A protein surface that mixes aromatic rings with charged side chains and exposed backbone poses an awkward problem: a binder must cover the greasy patches without stranding polar groups away from water. The target here, antibiotic biosynthesis monooxygenase from Campylobacter, presents such a surface across its helices, strands and loops. All structures and outcomes below are model predictions, and experiments might show otherwise.

Target sequence: MIVVMNKFNIKNEFVDEFIERWKNRNSYLSSVDGFVEFHLLKASPETNYCVVSSFVKWQNFKSFENWTKSNEFKKAHANAGETAHMHFKNANLEIYEVVI

Starting design, a 94-residue helical minibinder: MERRRREEEIEELVPELIEKMRNLLEQLQKFKSRRSFSKIEEILPIRFKIWASELVARLEARGFSEEEKEEFKERIKEEYKEMLREFERRERER

In silico complex, binder last:
Amino acid sequence: MIVVMNKFNIKNEFVDEFIERWKNRNSYLSSVDGFVEFHLLKASPETNYCVVSSFVKWQNFKSFENWTKSNEFKKAHANAGETAHMHFKNANLEIYEVVI
Amino acid sequence: MERRRREEEIEELVPELIEKMRNLLEQLQKFKSRRSFSKIEEILPIRFKIWASELVARLEARGFSEEEKEEFKERIKEEYKEMLREFERRERER
Repeated sequence: MIVVMNKFNIKNEFVDEFIERWKNRNSYLSSVDGFVEFHLLKASPETNYCVVSSFVKWQNFKSFENWTKSNEFKKAHANAGETAHMHFKNANLEIYEVVI
Repeated sequence: MERRRREEEIEELVPELIEKMRNLLEQLQKFKSRRSFSKIEEILPIRFKIWASELVARLEARGFSEEEKEEFKERIKEEYKEMLREFERRERER
């Protein structure tokens, strides 16, 4: 199993709006082969930004790779520019193997 | 917004994006058996386009001209290609 985290650095004043947008969007994840679970995580805020991260658990790396190449992924990211003003700095993608 | 300050911002953003791409490439390599560079990178160009698009949208929101955004796009494409060539060279030497 793997975990993929997409860590967004969100300007503090936009954190609540960013989270609300996630609650209201259709990511299509629940119907994707090899999807296990999803969470949206919020860290303690820094001075100018707060880390808000997607957490997606996949059965294996191939399932995540297939998702990234899928039309569902493209649809889910079609409006990515609409939140450009909310980001303090670039998002980071991190990939973990689940060992326990 | 001053042209000189906008140029300095681009000079900072380019290496930040390339370092993120380099880190992603290294992580992908750990999760796939090493085969060939041409087979590993279907995720890389997709993520490059997404992250590049996010930065272009940020430049647009801050009032960068179309010419400045196009220069940025050309610069990051050149740097991304160079990163891939460096990686491919290392893999042939292993």

Each variant is built from, and compared with, the best design so far, called the template. Substitutions carry forward only when a variant becomes the new template.

The first variant combines Lys20Ser in helix 1 with Lys39Arg in the loop between the helices. Neither lysine has assignable contacts, because the starting design cannot be placed reliably on the target. By the score the variant is far superior, and it becomes the template. Ser20 hydrogen-bonds to target Asn90 and the backbone of target Ala91, while Arg39 rests against target Glu65. A short hydroxyl side chain may let helix 1 approach the target's loop, but the two substitutions cannot be credited separately.

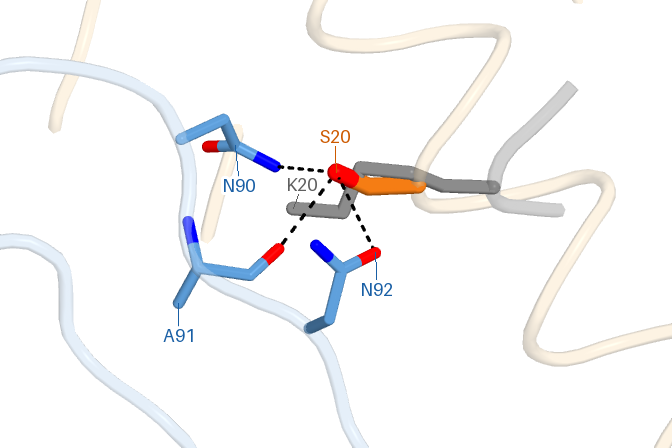
Lys20Ser, with the old side chain in gray, the new one in orange, and target Asn90, Ala91 and Asn92 in blue. These views use one predicted model apiece and draw its polar contacts as dashes; the description keeps to bonds found in a majority of the models.

Leu17Thr and Ile46Asn make two hydrophobic positions polar. Leu17 in helix 1 only grazes target Asn90, whereas Ile46 in helix 2 lies against target Lys69 and Phe73. This pair is inferior by the score. Thr17 still grazes its neighbor, and Asn46 hydrogen-bonds to the backbone of target Thr68 and contacts target Phe73 and Lys74. Binder Ser20 and Asn23 lose their hydrogen bonds, however, so the new bond may not repay losses elsewhere.

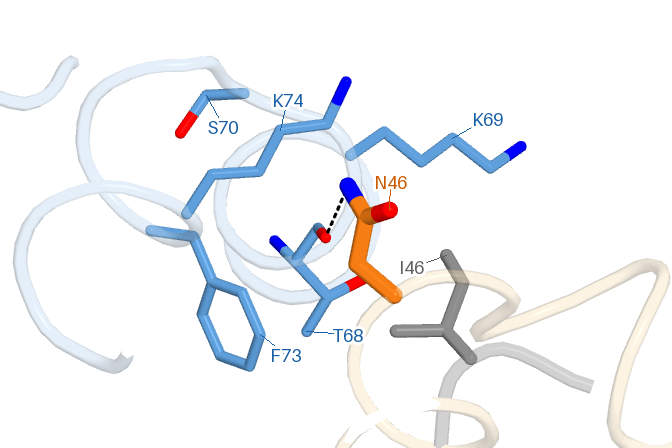
Ile46Asn beside target Thr68, Lys69, Phe73 and Lys74.

Arg47Lys keeps the positive charge of a helix 2 residue that leans on target Phe73. The score marks it as inferior. Lys47 contacts target Leu93 instead, and binder Ile46 parts from target Lys69. Arginine's flat guanidinium group probably suits the aromatic ring better than lysine's amine does.

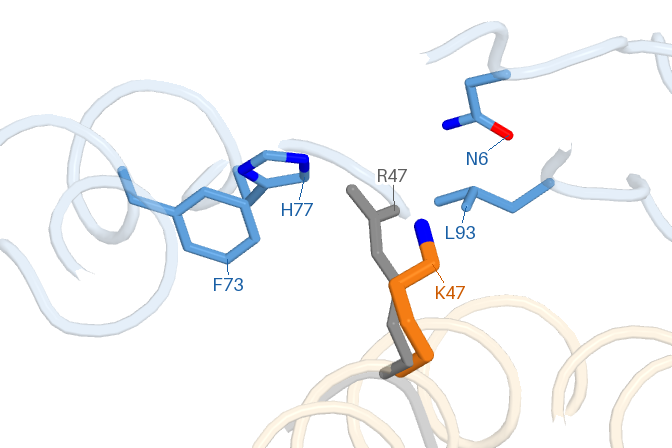
Arg47Lys among target Asn6, Phe73, His77 and Leu93.

Ile46Ala trims the side chain lying on target Lys69 and Phe73 to a methyl group. The score is essentially unchanged, and the template stays. Ala46 just brushes target Thr68 and Phe73, while binder Glu42 picks up contact with target Lys69, which may compensate. A residue can sit in the interface without being essential.

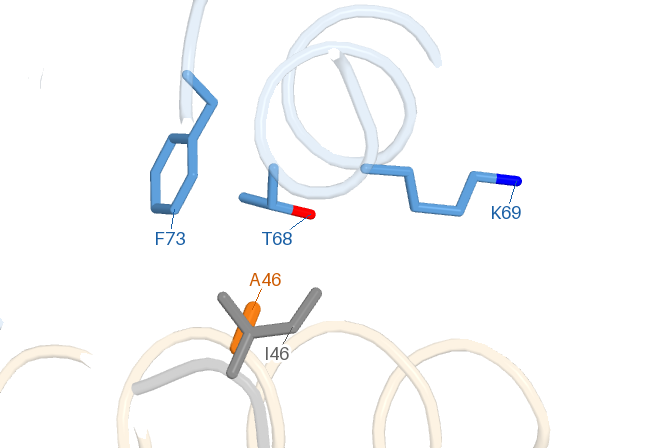
Ile46Ala near target Thr68, Lys69 and Phe73.

Arg39Leu puts a branched hydrocarbon at the loop position that rests on target Glu65. The variant is far inferior by the score, with no dependable binding arrangement predicted. Leucine offers a neighboring carboxylate neither charge nor a hydrogen bond, which may explain the loss.

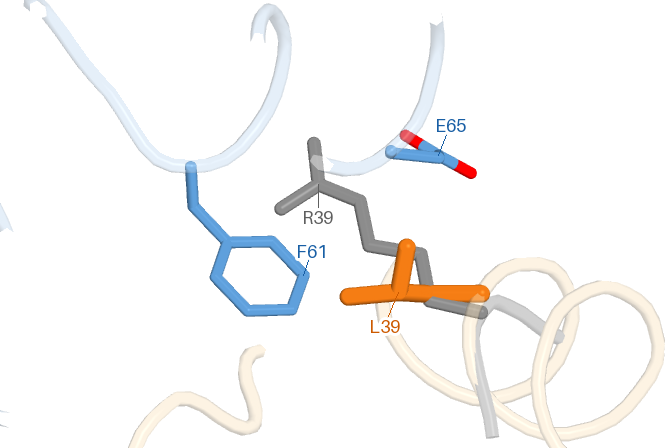
Arg39Leu with target Phe61 and Glu65.

Phe31Lys and Ala57Asn alter one residue in each helix. Phe31 nestles among target Phe61, Ile95, Tyr96 and Glu97, and Ala57 meets target Gly81. Together they prove far inferior by the score, and the binder's placement becomes uncertain. A charge in a largely hydrophobic patch is a likely cost, though asparagine could also crowd the close approach to the glycine.

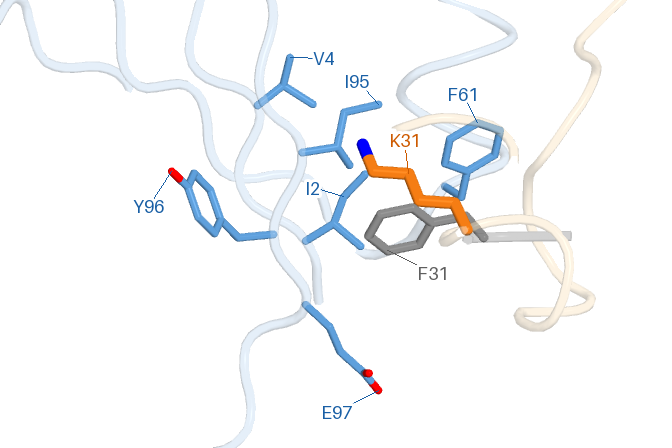
Phe31Lys, with the variant laid onto the template's pose, near target Phe61, Ile95, Tyr96 and Glu97.

Leu17Pro comes with Ser20Gly, replacing a light touch on target Asn90 and the serine's hydrogen bonds to target Asn90 and Ala91. The result is far inferior by the score and yields no trustworthy complex. Proline interrupts helical hydrogen bonding and glycine makes a backbone flexible, so helix 1 may be destabilized as well as losing a hydroxyl.

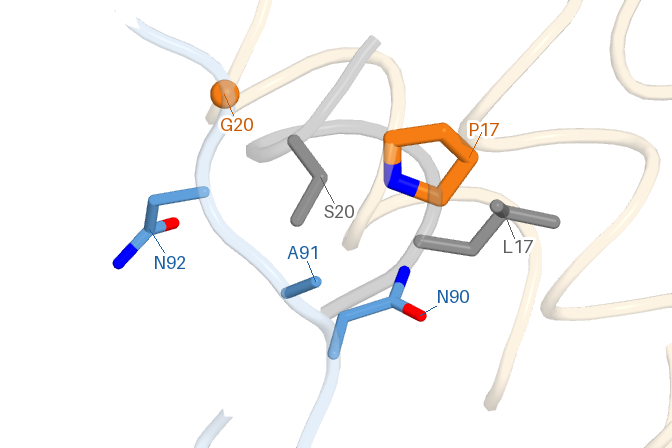
Leu17Pro and Ser20Gly opposite target Asn90, Ala91 and Asn92.

Glu16Phe replaces a helix 1 glutamate that lies along target Lys89 and hydrogen-bonds to the backbone of target Asn90. By the score this variant is far inferior, and its contacts cannot be assigned. A phenyl ring cannot reproduce that hydrogen bond or complement the lysine's charge, which suggests that the glutamate is a polar anchor.

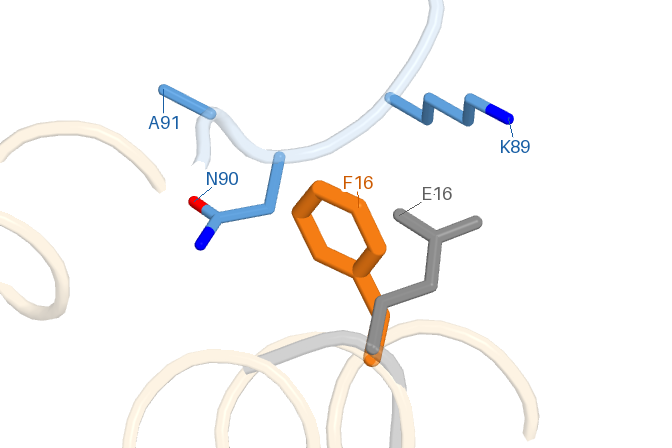
Glu16Phe, with the variant laid onto the template's pose, beside target Lys89, Asn90 and Ala91.

Leu17Lys adds a charge where the binder skims target Asn90, and Arg62Ile removes one in helix 2 that sits near the similarly charged target Lys11. The combination is far inferior by the score, leaving no reliable placement. Any relief from repulsion seems outweighed, but there are no contacts to show which substitution is responsible.

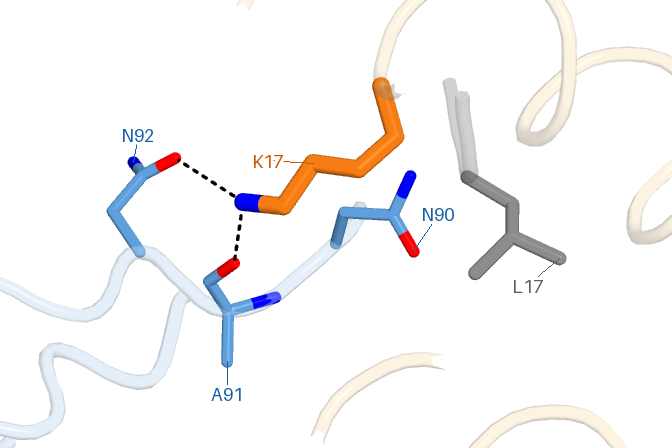
Leu17Lys near target Asn90, Ala91 and Asn92.

Arg39Tyr exchanges the arginine against target Glu65 for a phenol ring. It comes out about level by the score and is not kept. Tyr39 lightly touches target Phe61 and Glu65, and binder Glu16 gains packing against target Asn90. Positive charge thus appears dispensable here. What arginine and tyrosine share, and leucine lacks, is a long reach with a flat group and a polar tip.

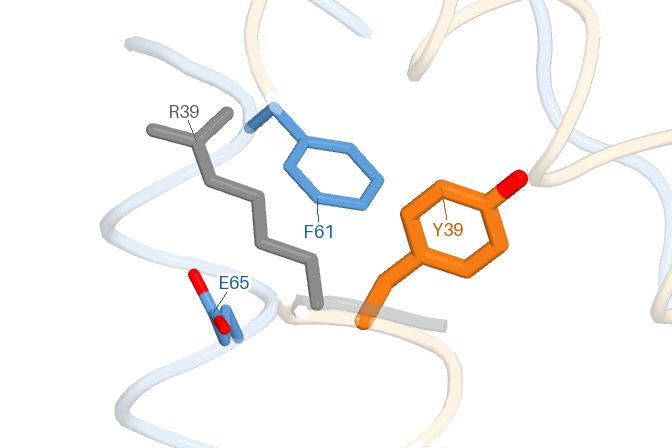
Arg39Tyr with target Phe61 and Glu65.

Leu24Phe enlarges the helix 1 residue that sits on target Leu93. This variant is far inferior by the score, and no convincing complex emerges. Both side chains are hydrophobic, so the likely difficulty is fitting a rigid ring against the target's strand.

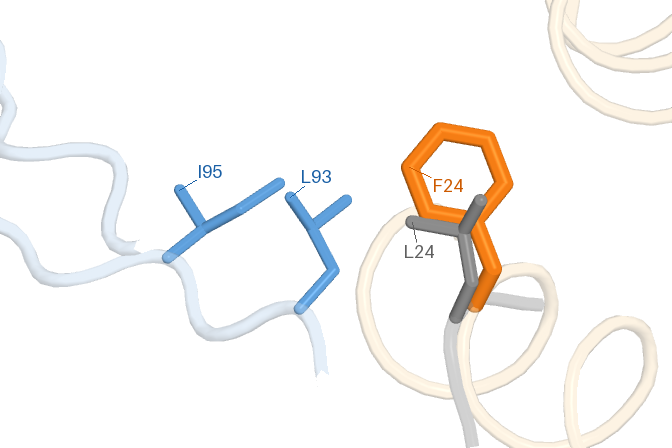
Leu24Phe facing target Leu93 and Ile95.

Glu54Ile removes a helix 2 carboxylate that contacts target Ala80. The variant is superior by the score and becomes the template. Ile54 covers both Ala80 and Ala84 of the target, whose methyl groups probably favor a hydrocarbon neighbor over a charge. Elsewhere, binder Glu16, Glu42 and Arg47 gain packing against target Asn90, Lys69 and Leu93, respectively. The improvement comes even though binder Ser20 and Asn23 lose hydrogen bonds to target Ala91 and Asn92, and binder Leu28 leaves target Ile95.

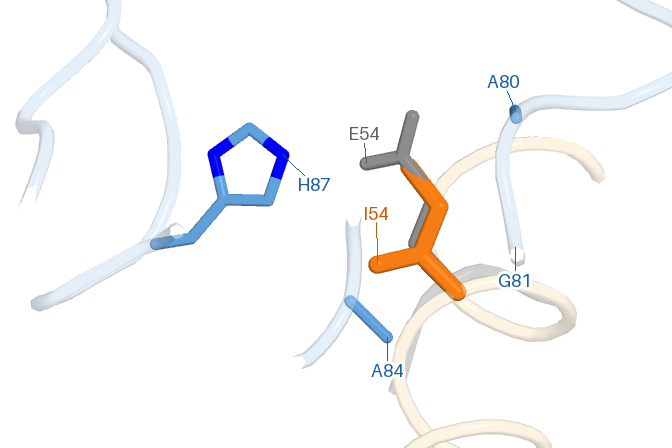
Glu54Ile over target Ala80, Gly81, Ala84 and His87.

Lys30Tyr changes a helix 1 residue with no consistent target contact. Superior by the score, it takes over as the template. Tyr30 only brushes target Glu97. Binder Arg39 gains a backbone hydrogen bond to target Glu65 but nears the positive target Lys69, and binder Glu42 is no longer close to the negative target Glu65. These mixed, indirect changes do not clearly explain the gain.

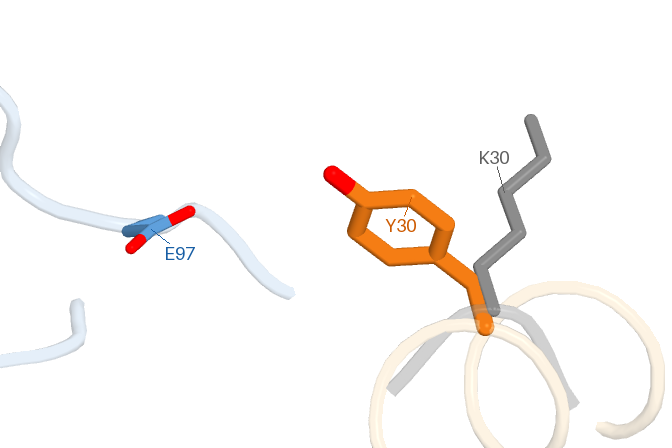
Lys30Tyr beside target Glu97.

Leu17Ile moves the branch point of the side chain that grazes target Asn90. The score barely moves, so the template stands. Ile17 makes the same faint contact. Binder Ser36 and Arg58 gain contacts with target Phe61 and Ala84, while binder Arg39 lets go of target Glu65. This peripheral position seems indifferent to which isomer it holds.

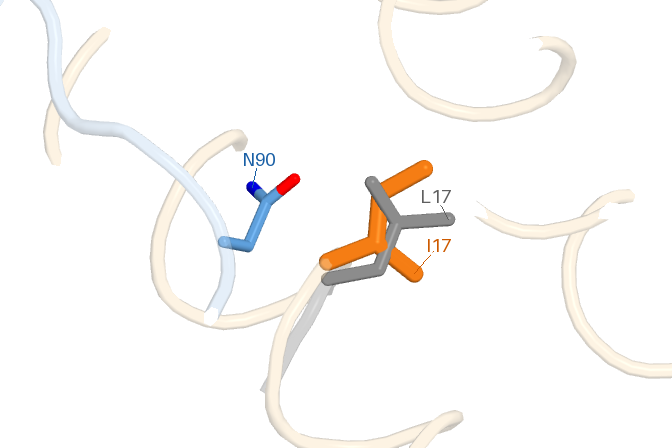
Leu17Ile next to target Asn90.

Arg39Trp and Ile43Leu change two neighbors at once. Arg39 contacts target Glu65, close to target Lys62 and Lys69, and Ile43 in helix 2 lies on target Phe61 and Glu65. The score places the pair far below the template, a much inferior variant. Trp39 now covers target Phe61 and Glu65, and Leu43 shifts to target Thr68. Farther away, binder Glu16 loses its packing on target Lys89 and its hydrogen bond to target Asn90, and binder Arg34 loses its salt bridge to target Glu97. Either substitution might shift the binder enough to loosen these distant anchors.

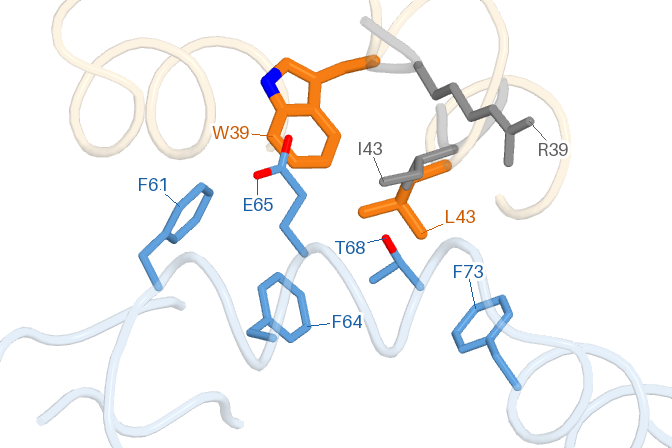
Arg39Trp and Ile43Leu, with the old binder laid onto the new pose, near target Phe61, Phe64, Glu65 and Thr68.

Phe31Ile substitutes a smaller aliphatic group for the ring that touches target Phe61, Ile95 and Tyr96. It is inferior by the score. Ile31 keeps the first two partners but misses the tyrosine, and binder Glu16 loses its hydrogen bond to target Asn90. Hydrophobicity alone appears insufficient, since the ring's breadth probably helps span this patch.

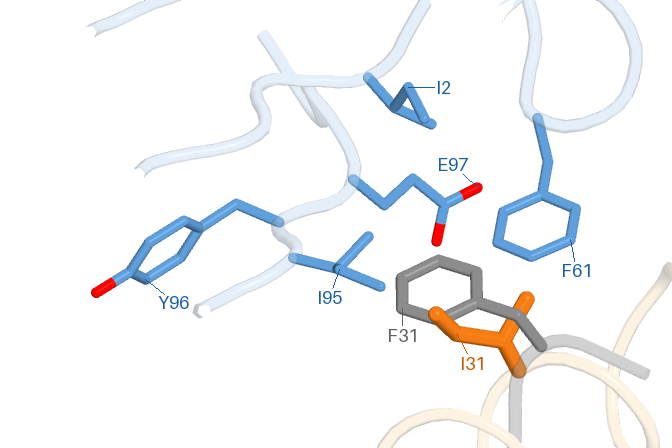
Phe31Ile among target Ile2, Phe61, Ile95 and Tyr96.

Leu17Ile returns alongside Lys32Leu in helix 1, where the leucine skims target Asn90 and the lysine has no regular partner. The variant is roughly equal by the score and is set aside. Ile17 stays marginal, and Leu32 reaches target Phe61. Binder Arg39 trades its backbone hydrogen bond to target Glu65 for a salt bridge, while binder Arg34 loses its bridge to target Glu97. The gains and losses may simply cancel.

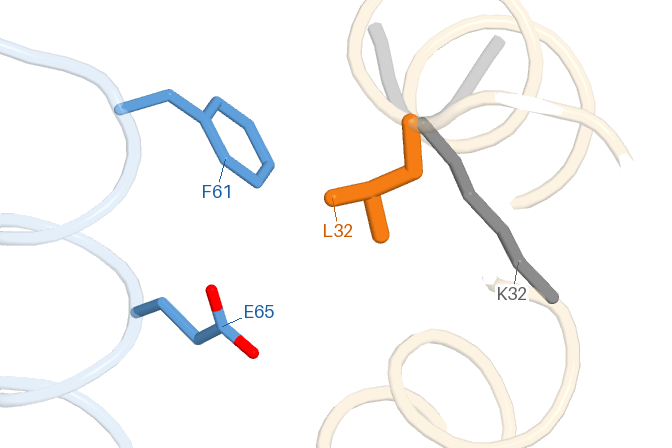
Lys32Leu with target Phe61 and Glu65.

Leu24Phe is now paired with Tyr30Leu, changing the residues that rest on target Leu93 and brush target Glu97. By the score the variant is inferior. Phe24 still meets target Leu93, but Leu30 has no lasting contact. Binder Gln27 loses its hydrogen bond to the backbone of target Leu93, and binder Arg34 its bridge to target Glu97. The ring may prop helix 1 away from the strand, consistent with its earlier result, although removing the tyrosine could also contribute.

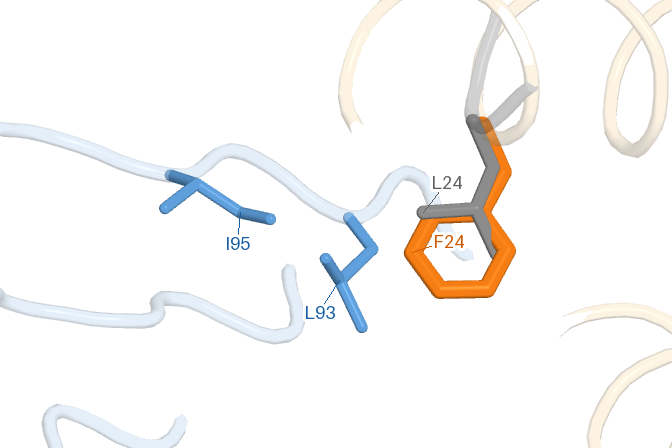
Leu24Phe beside target Leu93 and Ile95.

The best design overall carries Lys20Ser, Lys30Tyr, Lys39Arg and Glu54Ile. It is far superior to the starting design by the score and has a confidently predicted interface.

Final sequence: MERRRREEEIEELVPELIESMRNLLEQLQYFKSRRSFSRIEEILPIRFKIWASILVARLEARGFSEEEKEEFKERIKEEYKEMLREFERRERER

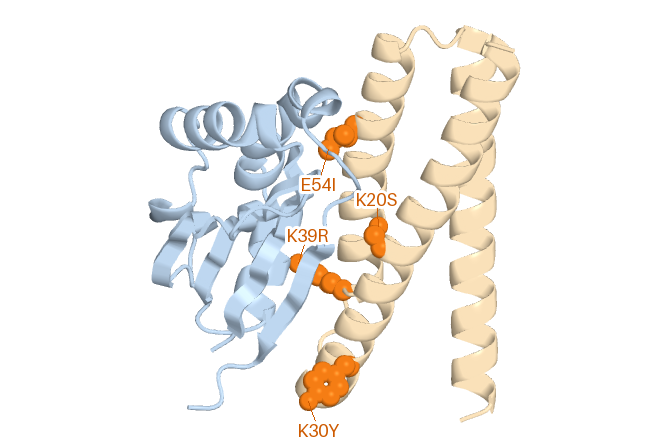
The whole final complex, with the target in pale blue, the binder in pale orange and the side chains that differ from the start as orange spheres.

Along the binder's helix 1, the predictions favor closely fitted hydrophobic residues among polar anchors. Position 24 prefers leucine against target Leu93, and position 31 an aromatic ring spanning target Phe61, Ile95 and Tyr96. Binder Glu16 holds the target's loop at Lys89 and Asn90, binder Gln27 bonds to the strand backbone, and binder Arg34 and Arg35 pair with target Glu97. Tyrosine is favored at position 30 for unclear reasons, while the benefit of serine at position 20 is never isolated.

In the binder's loop, position 39 does best with a long, polar-tipped arginine or tyrosine near target Glu65. On helix 2, the predictions favor arginine at position 47 against target Phe73 and a nonpolar isoleucine at position 54 over target Ala80 and Ala84. Binder Ile50 and Trp51 also contact the target's aromatic residues, though neither is varied, and position 46 tolerates alanine.

The predictions argue against phenylalanine at binder positions 16 and 24, loss of the ring at 31, leucine at 39 and lysine at 47. With less certainty, because they appear only in pairs, they also disfavor helix-breaking residues in helix 1 and the combination of Trp39 with Leu43. Added hydrophobic surface is expected to help where it fits a nonpolar patch, and to hurt where it displaces a polar anchor.